# Designing a minibinder for ribosomal silencing factor RsfS

The target is bacterial RsfS: MTLDELTHLAAEAIDDLKGRDLRQLEVADLTSVTDRMLLVTGTSNRHVKSIANAVIMASKQSGRRPLGIEGLDQAEWVLVDLGDVVVHVMTAQSRAFYQLEKLWSAPGEGDISEPEAGSEDLGAGS

The starting binder is: SAEEVLRRAEEELKRIIEELFEERESVEDPGERREIAKAIVKYLVQLDDVWRALEELEEEERRR

In silico complex, binder last:
């Protein structure tokens, strides 16, 4: 299975479960352990678990067992290691929490990524 | 310049992420491995913000 086929398989499972804000990042220049990361947000712990399970099932159905699964029980942040692709599924709360510790902020670009924690009533993206 | 600031941020974030990936390979404790993985994603999200900002600057320059 090629890198692009594995990525598509995971991305399709994520899309079927309505995962939010899917990001595909090339990390092959940063490590030799994996080539690509998919980052996706679920709207609740239940949604995060559903997305992660869909990715796991899609991988198994293609004949590829995940190399590792972490955090599925709590489902605040699930890591699914597919080898050449690693999938991270997070709640919006977990993602917003980590953004509070921004390493870098420059005029004109940092402002658009500062969500307000704990005050947003989201059913849909904004 | 703004581009120079963003490029330096990009380089620093990449370096941090590289070190975290390497550290995670040598750590066996599951709790520690999980915390390192979370740190990697934290910096990747920030790197994504930097990449988007660089794309916006490039688009603006093409329109000038």

All structures and outcomes here are computer predictions, not measurements, and real binding may differ.

## Candidate 1

Q: With Lys38 to Glu, Ile40 to Val and Asp49 to Glu, is this predicted to bind better than the starting design?

A: No, it is a poorer binder in the model. On the binder's second helix, Glu38 keeps lysine's contact with target Trp77 but loses Tyr98. The shorter Val40 hardly reaches target Met37, and Glu49 only grazes the target. Lost packing may be responsible, though no mutation is isolated. The start remains the working design.

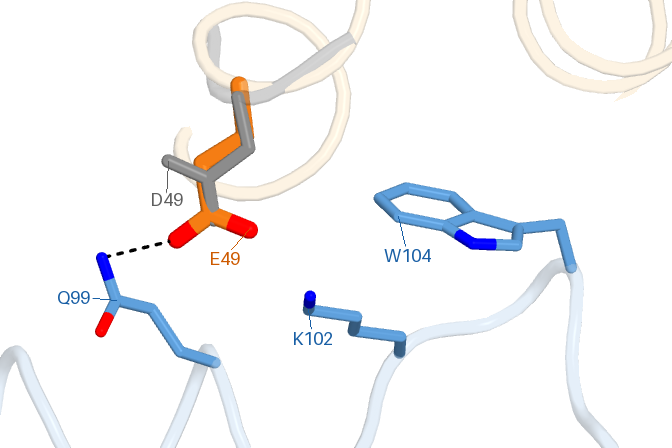
Asp49 to Glu near target Gln99, Lys102 and Trp104, with the old binder overlaid on the new pose (old side chain gray, new orange, target residues blue). Here and below, any dashes link polar atoms that lie close in one sampled model; the text counts only contacts that most of the models share.

## Candidate 2

Q: Does Ile40 to Ala make the binder less sticky?

A: Yes, less sticky by prediction, and its placement becomes uncertain. Ile40 rests against target Met37, and alanine's lone methyl group is probably too short to supply that hydrophobic contact.

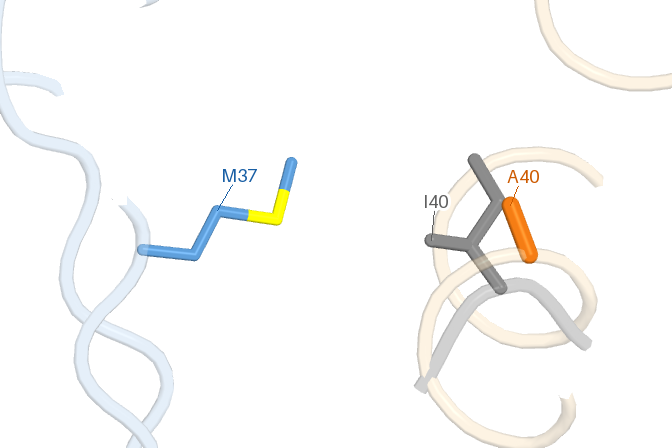
Ile40 to Ala beside target Met37.

## Candidate 3

Q: Verdict on Gly31 to Arg?

A: Predicted to be neutral. Neither residue makes a lasting target contact from this spot on the second helix, so the added charge apparently has no partner. Glycine stays.

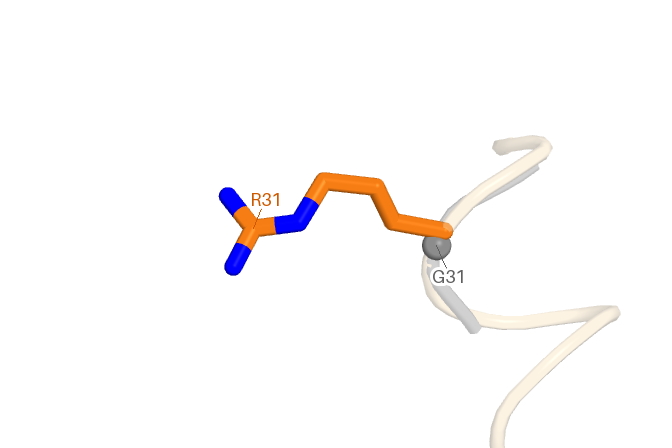
Gly31 to Arg, with no target residue close enough to show.

## Candidate 4

Q: Would dropping Ala37 to Ser from the panel mean missing a better binder?

A: No, predicted binding declines. The binder's Ala37 brushes target Trp77, Leu79 and His88, while serine brushes only Leu79. A hydroxyl may be unwelcome beside this largely nonpolar strand surface.

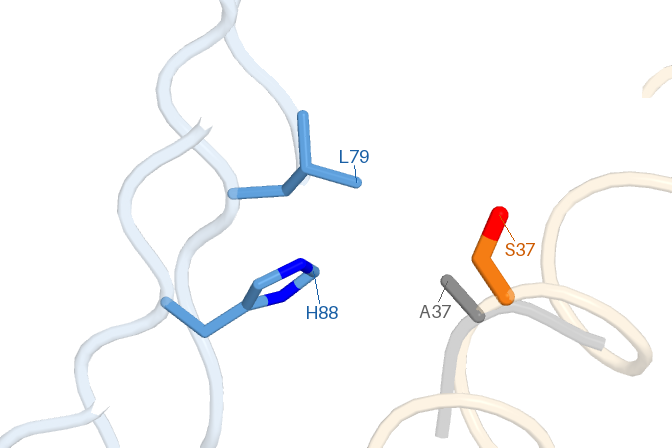
Ala37 to Ser near target Leu79 and His88.

## Candidate 5

Q: What happens to binding with Glu18 to Asp, Ala37 to Met and Arg52 to Ile?

A: It likely stays put. The new methionine lies against target Met37 and His88, and Ile52 removes a positive charge near target Arg23. However, the shorter Asp18 loosens contact with target Leu30, and contacts with target Val33 and Leu25 are lost elsewhere. Gains and losses may cancel, and none of these mutations is kept.

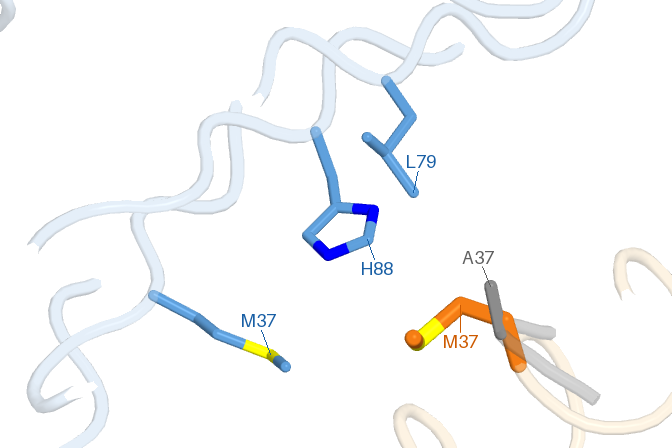
Binder Ala37 to Met near target Met37, Leu79 and His88.

## Candidate 6

Q: Do Phe21 to His, Arg24 to Phe and Lys42 to Met give a better binder than the working design?

A: No, a far poorer one is predicted, with no reliable placement. In the working design, Phe21 on the first helix covers target Thr31 and Met37, while Arg24 and Lys42 form salt bridges with target Glu70 and Glu101. Neutral replacements cannot make those bridges, but each mutation's share is unknown.

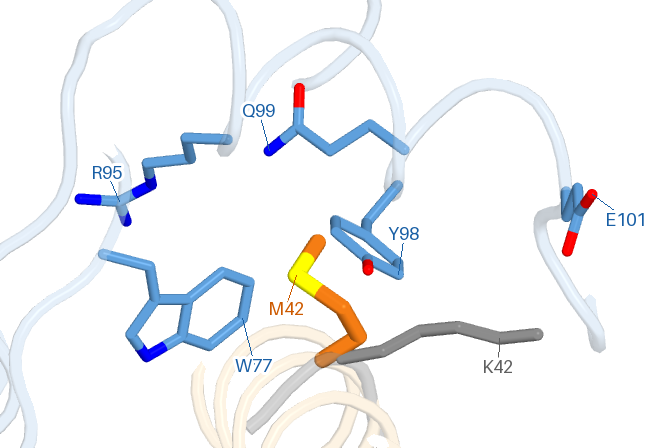
Lys42 to Met, overlaid on the earlier pose, near target Trp77, Tyr98 and Glu101.

## Candidate 7

Q: With Ala2 to Glu, Arg34 to Met and Asp48 to Ser, does the binder become less sticky?

A: No, it is predicted to become much stickier. Arg34's hydrogen bond to the backbone of target Trp77 gives way to methionine nestling against Trp77, Val78 and Leu79. Ser48 gives up aspartate's salt bridge with target Arg23 and just skims Leu25, while position 2 stays off the interface. A flexible, nonpolar methionine on a hydrophobic patch is a plausible explanation, but the credit belongs to the set. All three mutations enter the working design.

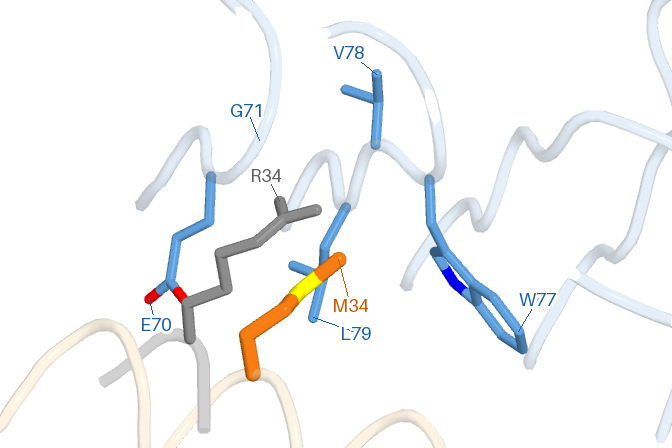
Arg34 to Met near target Trp77, Val78 and Leu79.

## Candidate 8

Q: Verdict on Glu35 to Pro, Ala39 to Lys and Tyr43 to Val?

A: Detrimental, the model says. Pro35 loses glutamate's hydrogen bond to target Tyr98 and may strain the second helix. Positions 39 and 43 have no steady target contact before or after. The binder shifts, gaining a salt bridge from Asp49 to target Lys102 but losing Glu18's contact with target Leu30 and Phe21's with target Met37.

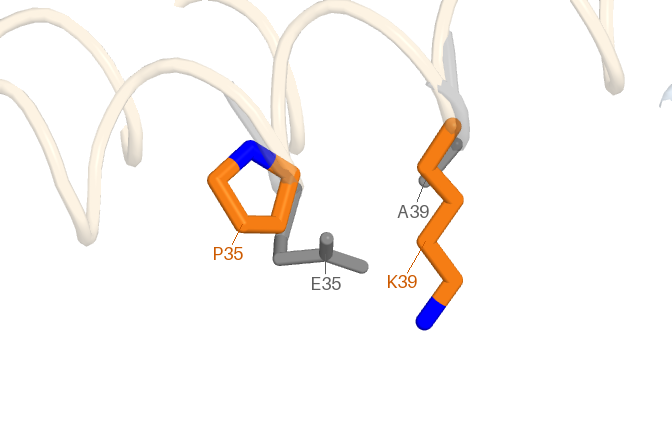
Glu35 to Pro and Ala39 to Lys, with the old binder overlaid on the new pose and no target residue close enough to show.

## Candidate 9

Q: If we skip Lys38 to Glu on its own, do we miss a better binder?

A: No, predicted binding falls sharply, and the model cannot place the binder with confidence. Lysine lies along target Trp77 and Tyr98. Aromatic rings generally suit its long chain and positive tip better than a short, negative glutamate, which would also fit candidate 1.

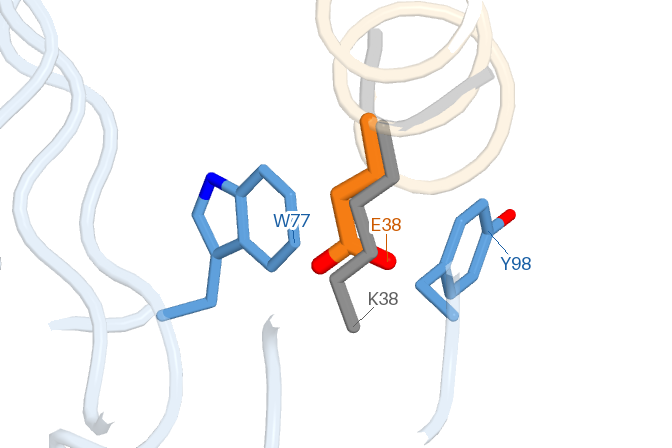
Lys38 to Glu, overlaid on the earlier pose, beside target Trp77 and Tyr98.

## Candidate 10

Q: What happens to binding with Ser1 to Ala, Glu25 to Arg and Ala37 to Val?

A: It likely drops a long way. The binder docks differently, with position 25 moving from target Val33 to Asp35, and Val37 pressing on target Met37, Leu79 and Val86. Position 1 stays clear. Branched valine may fit less easily than alanine or flexible methionine, but the charge reversal at 25 could equally be responsible.

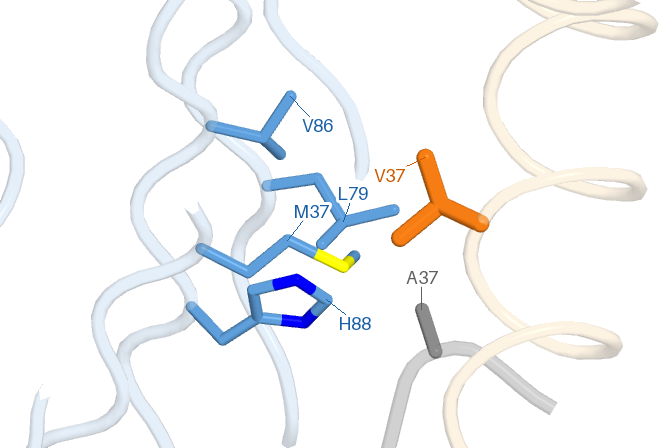
Binder Ala37 to Val near target Met37, Leu79, Val86 and His88.

## Candidate 11

Q: Is the version with only Phe21 to His better than the working design?

A: No, it is predicted to bind far more poorly. Histidine keeps target Thr31 and Val33 but loses Met37, and the binder shifts, losing other contacts with target Leu30 and Tyr98. A smaller, more polar ring seems ill suited here, and may have contributed to candidate 6's result.

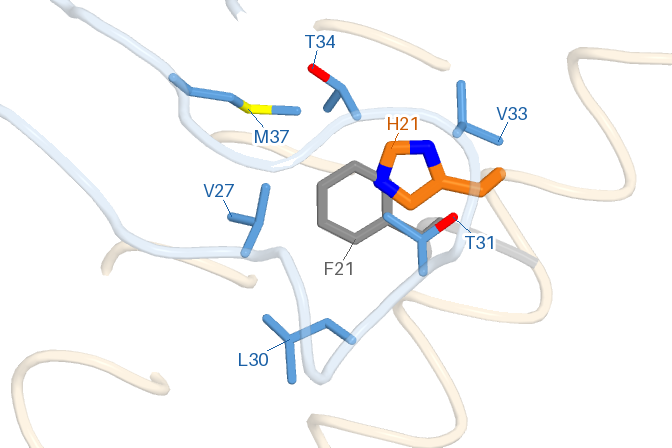
Phe21 to His near target Thr31, Val33 and Met37.

## Candidate 12

Q: Do Glu12 to Val, Arg33 to Val and Ile40 to Ala make the binder less sticky?

A: Yes, much less by prediction, with no dependable docking position. Glu12 has no steady contact to lose, but Val33 cannot replace arginine's salt bridge with target Glu70. Ala40 again shortens the side chain facing target Met37, an unfavorable change even alone.

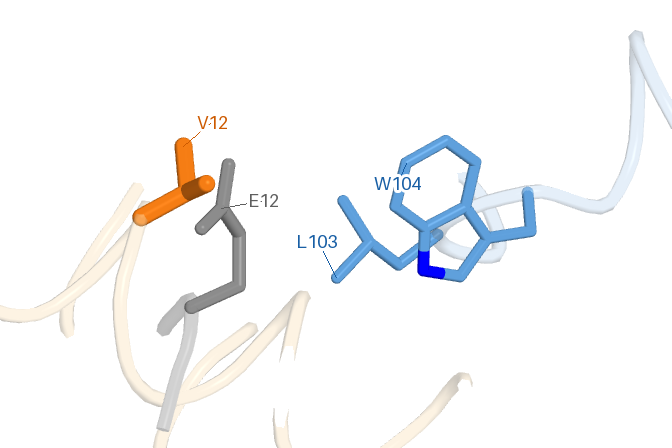
Glu12 to Val near target Leu103 and Trp104.

## Candidate 13

Q: Verdict on Ser1 to Leu, Glu2 to Ala and Ala9 to Val?

A: Detrimental in the prediction. Positions 1 and 2 make no steady target contact either way. Ala9 on the first helix sits against target Trp104, and valine loses that contact despite being larger. This may matter, though the mutations are not separated.

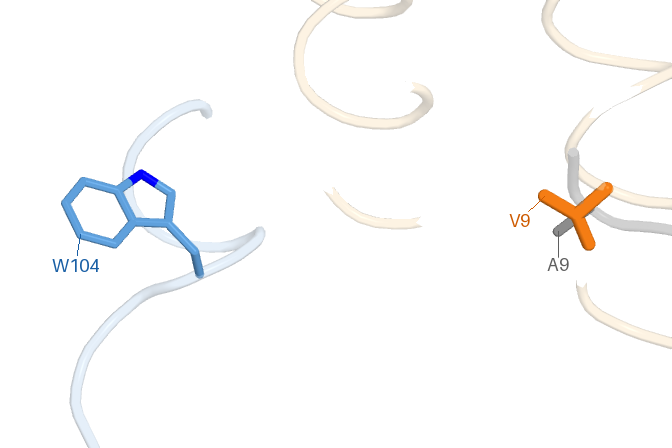
Ala9 to Val near target Trp104.

## Candidate 14

Q: Would leaving out Leu44 to Phe cost us a better binder?

A: No, it is expected to bind about the same. Like leucine, the ring meets target Leu25 and Val27, but it trades Met37 for Leu30 and Ile112. The binder shifts, and its Glu18, Phe21 and Glu35 lose contacts. Extra bulk seems to rearrange the interface without improving it, so leucine stays.

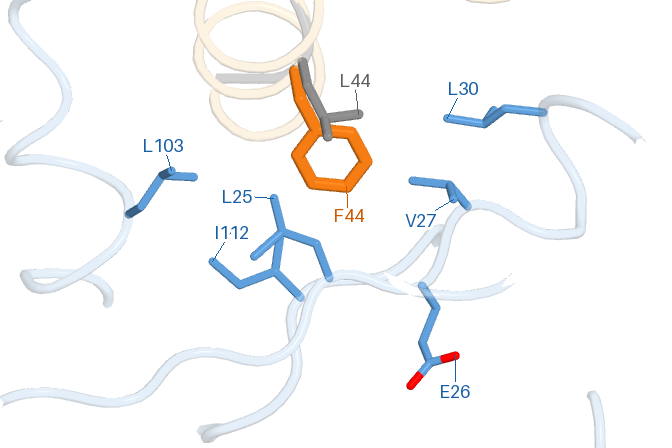
Leu44 to Phe near target Leu25, Val27, Leu30 and Ile112, with the old binder overlaid on the new pose.

## Candidate 15

Q: What happens to binding with Glu12 to Leu?

A: It likely goes down. Neither residue steadily touches the target, yet the binder shifts and Glu35 loses its hydrogen bond to target Tyr98. Direct contacts at position 12 do not explain this.

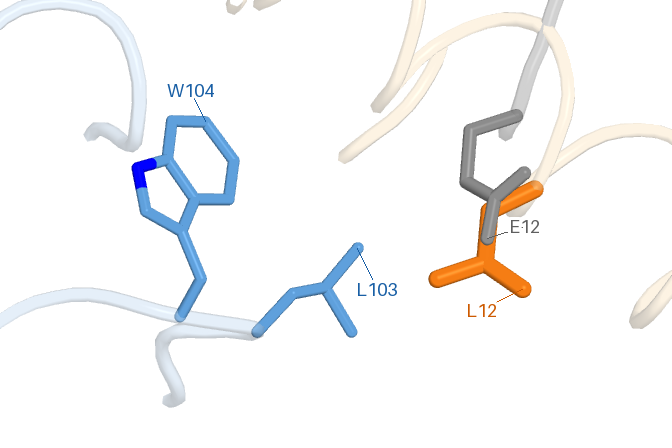
Glu12 to Leu near target Leu103 and Trp104.

## Candidate 16

Q: Does Leu44 to Ala give a better binder than the working design?

A: Yes, it is the better binder by prediction. Leucine lies against target Leu25, Val27 and Met37, whereas alanine only grazes Leu25 and Met37. Meanwhile, the binder's Phe21 trades target Met37 for Thr34. Less packing does not itself explain a gain; perhaps a small residue lets the helices settle more comfortably than leucine or phenylalanine does. The mutation is kept.

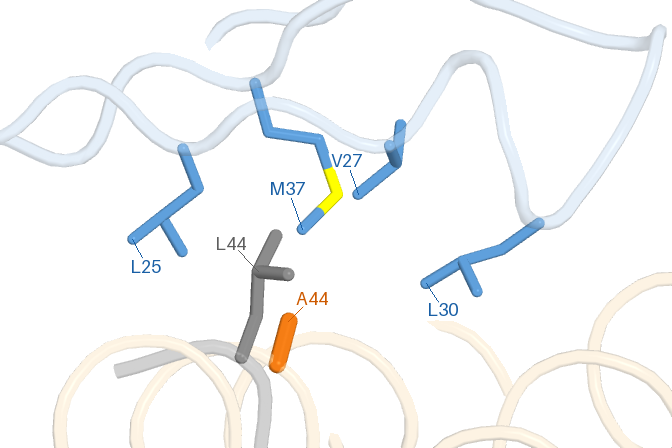
Leu44 to Ala near target Leu25, Val27, Leu30 and Met37.

## What this target wants

The best design is candidate 16, predicted to bind far better than the start. It carries Ala2 to Glu, Arg34 to Met, Leu44 to Ala and Asp48 to Ser: SEEEVLRRAEEELKRIIEELFEERESVEDPGERMEIAKAIVKYAVQLSDVWRALEELEEEERRR

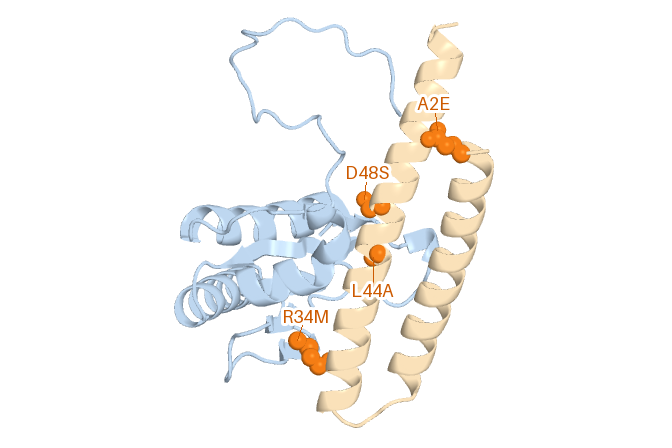
The final complex, target pale blue and binder pale orange, with side chains that differ from the start as orange spheres.

The predictions favor a largely hydrophobic interface. On the binder's first helix, Lys14, Ile17 and Glu18 surround target Leu30, and position 21 prefers phenylalanine to histidine against target Val27, Thr31 and Thr34. On the second, Met34 and Val41 cover the strands around target Trp77, and position 40 needs isoleucine's reach toward target Met37. Lysines at 38 and 42 lie against target Trp77 and Tyr98, respectively. Alanine is the best tested choice at 44 and a sound one at 37.

Polar contacts complete the modelled interface: Arg24 and Arg33 pair with target Glu70, while Ser48 and Asp49 engage target Arg23. These positions, like Met34, are never tested singly.

The predictions argue against glutamate at 38, histidine at 21, alanine at 40, serine at 37 and leucine at 12. They also caution against adding bulk simply to gain contacts, since position 44 fares best with the smallest side chain tried.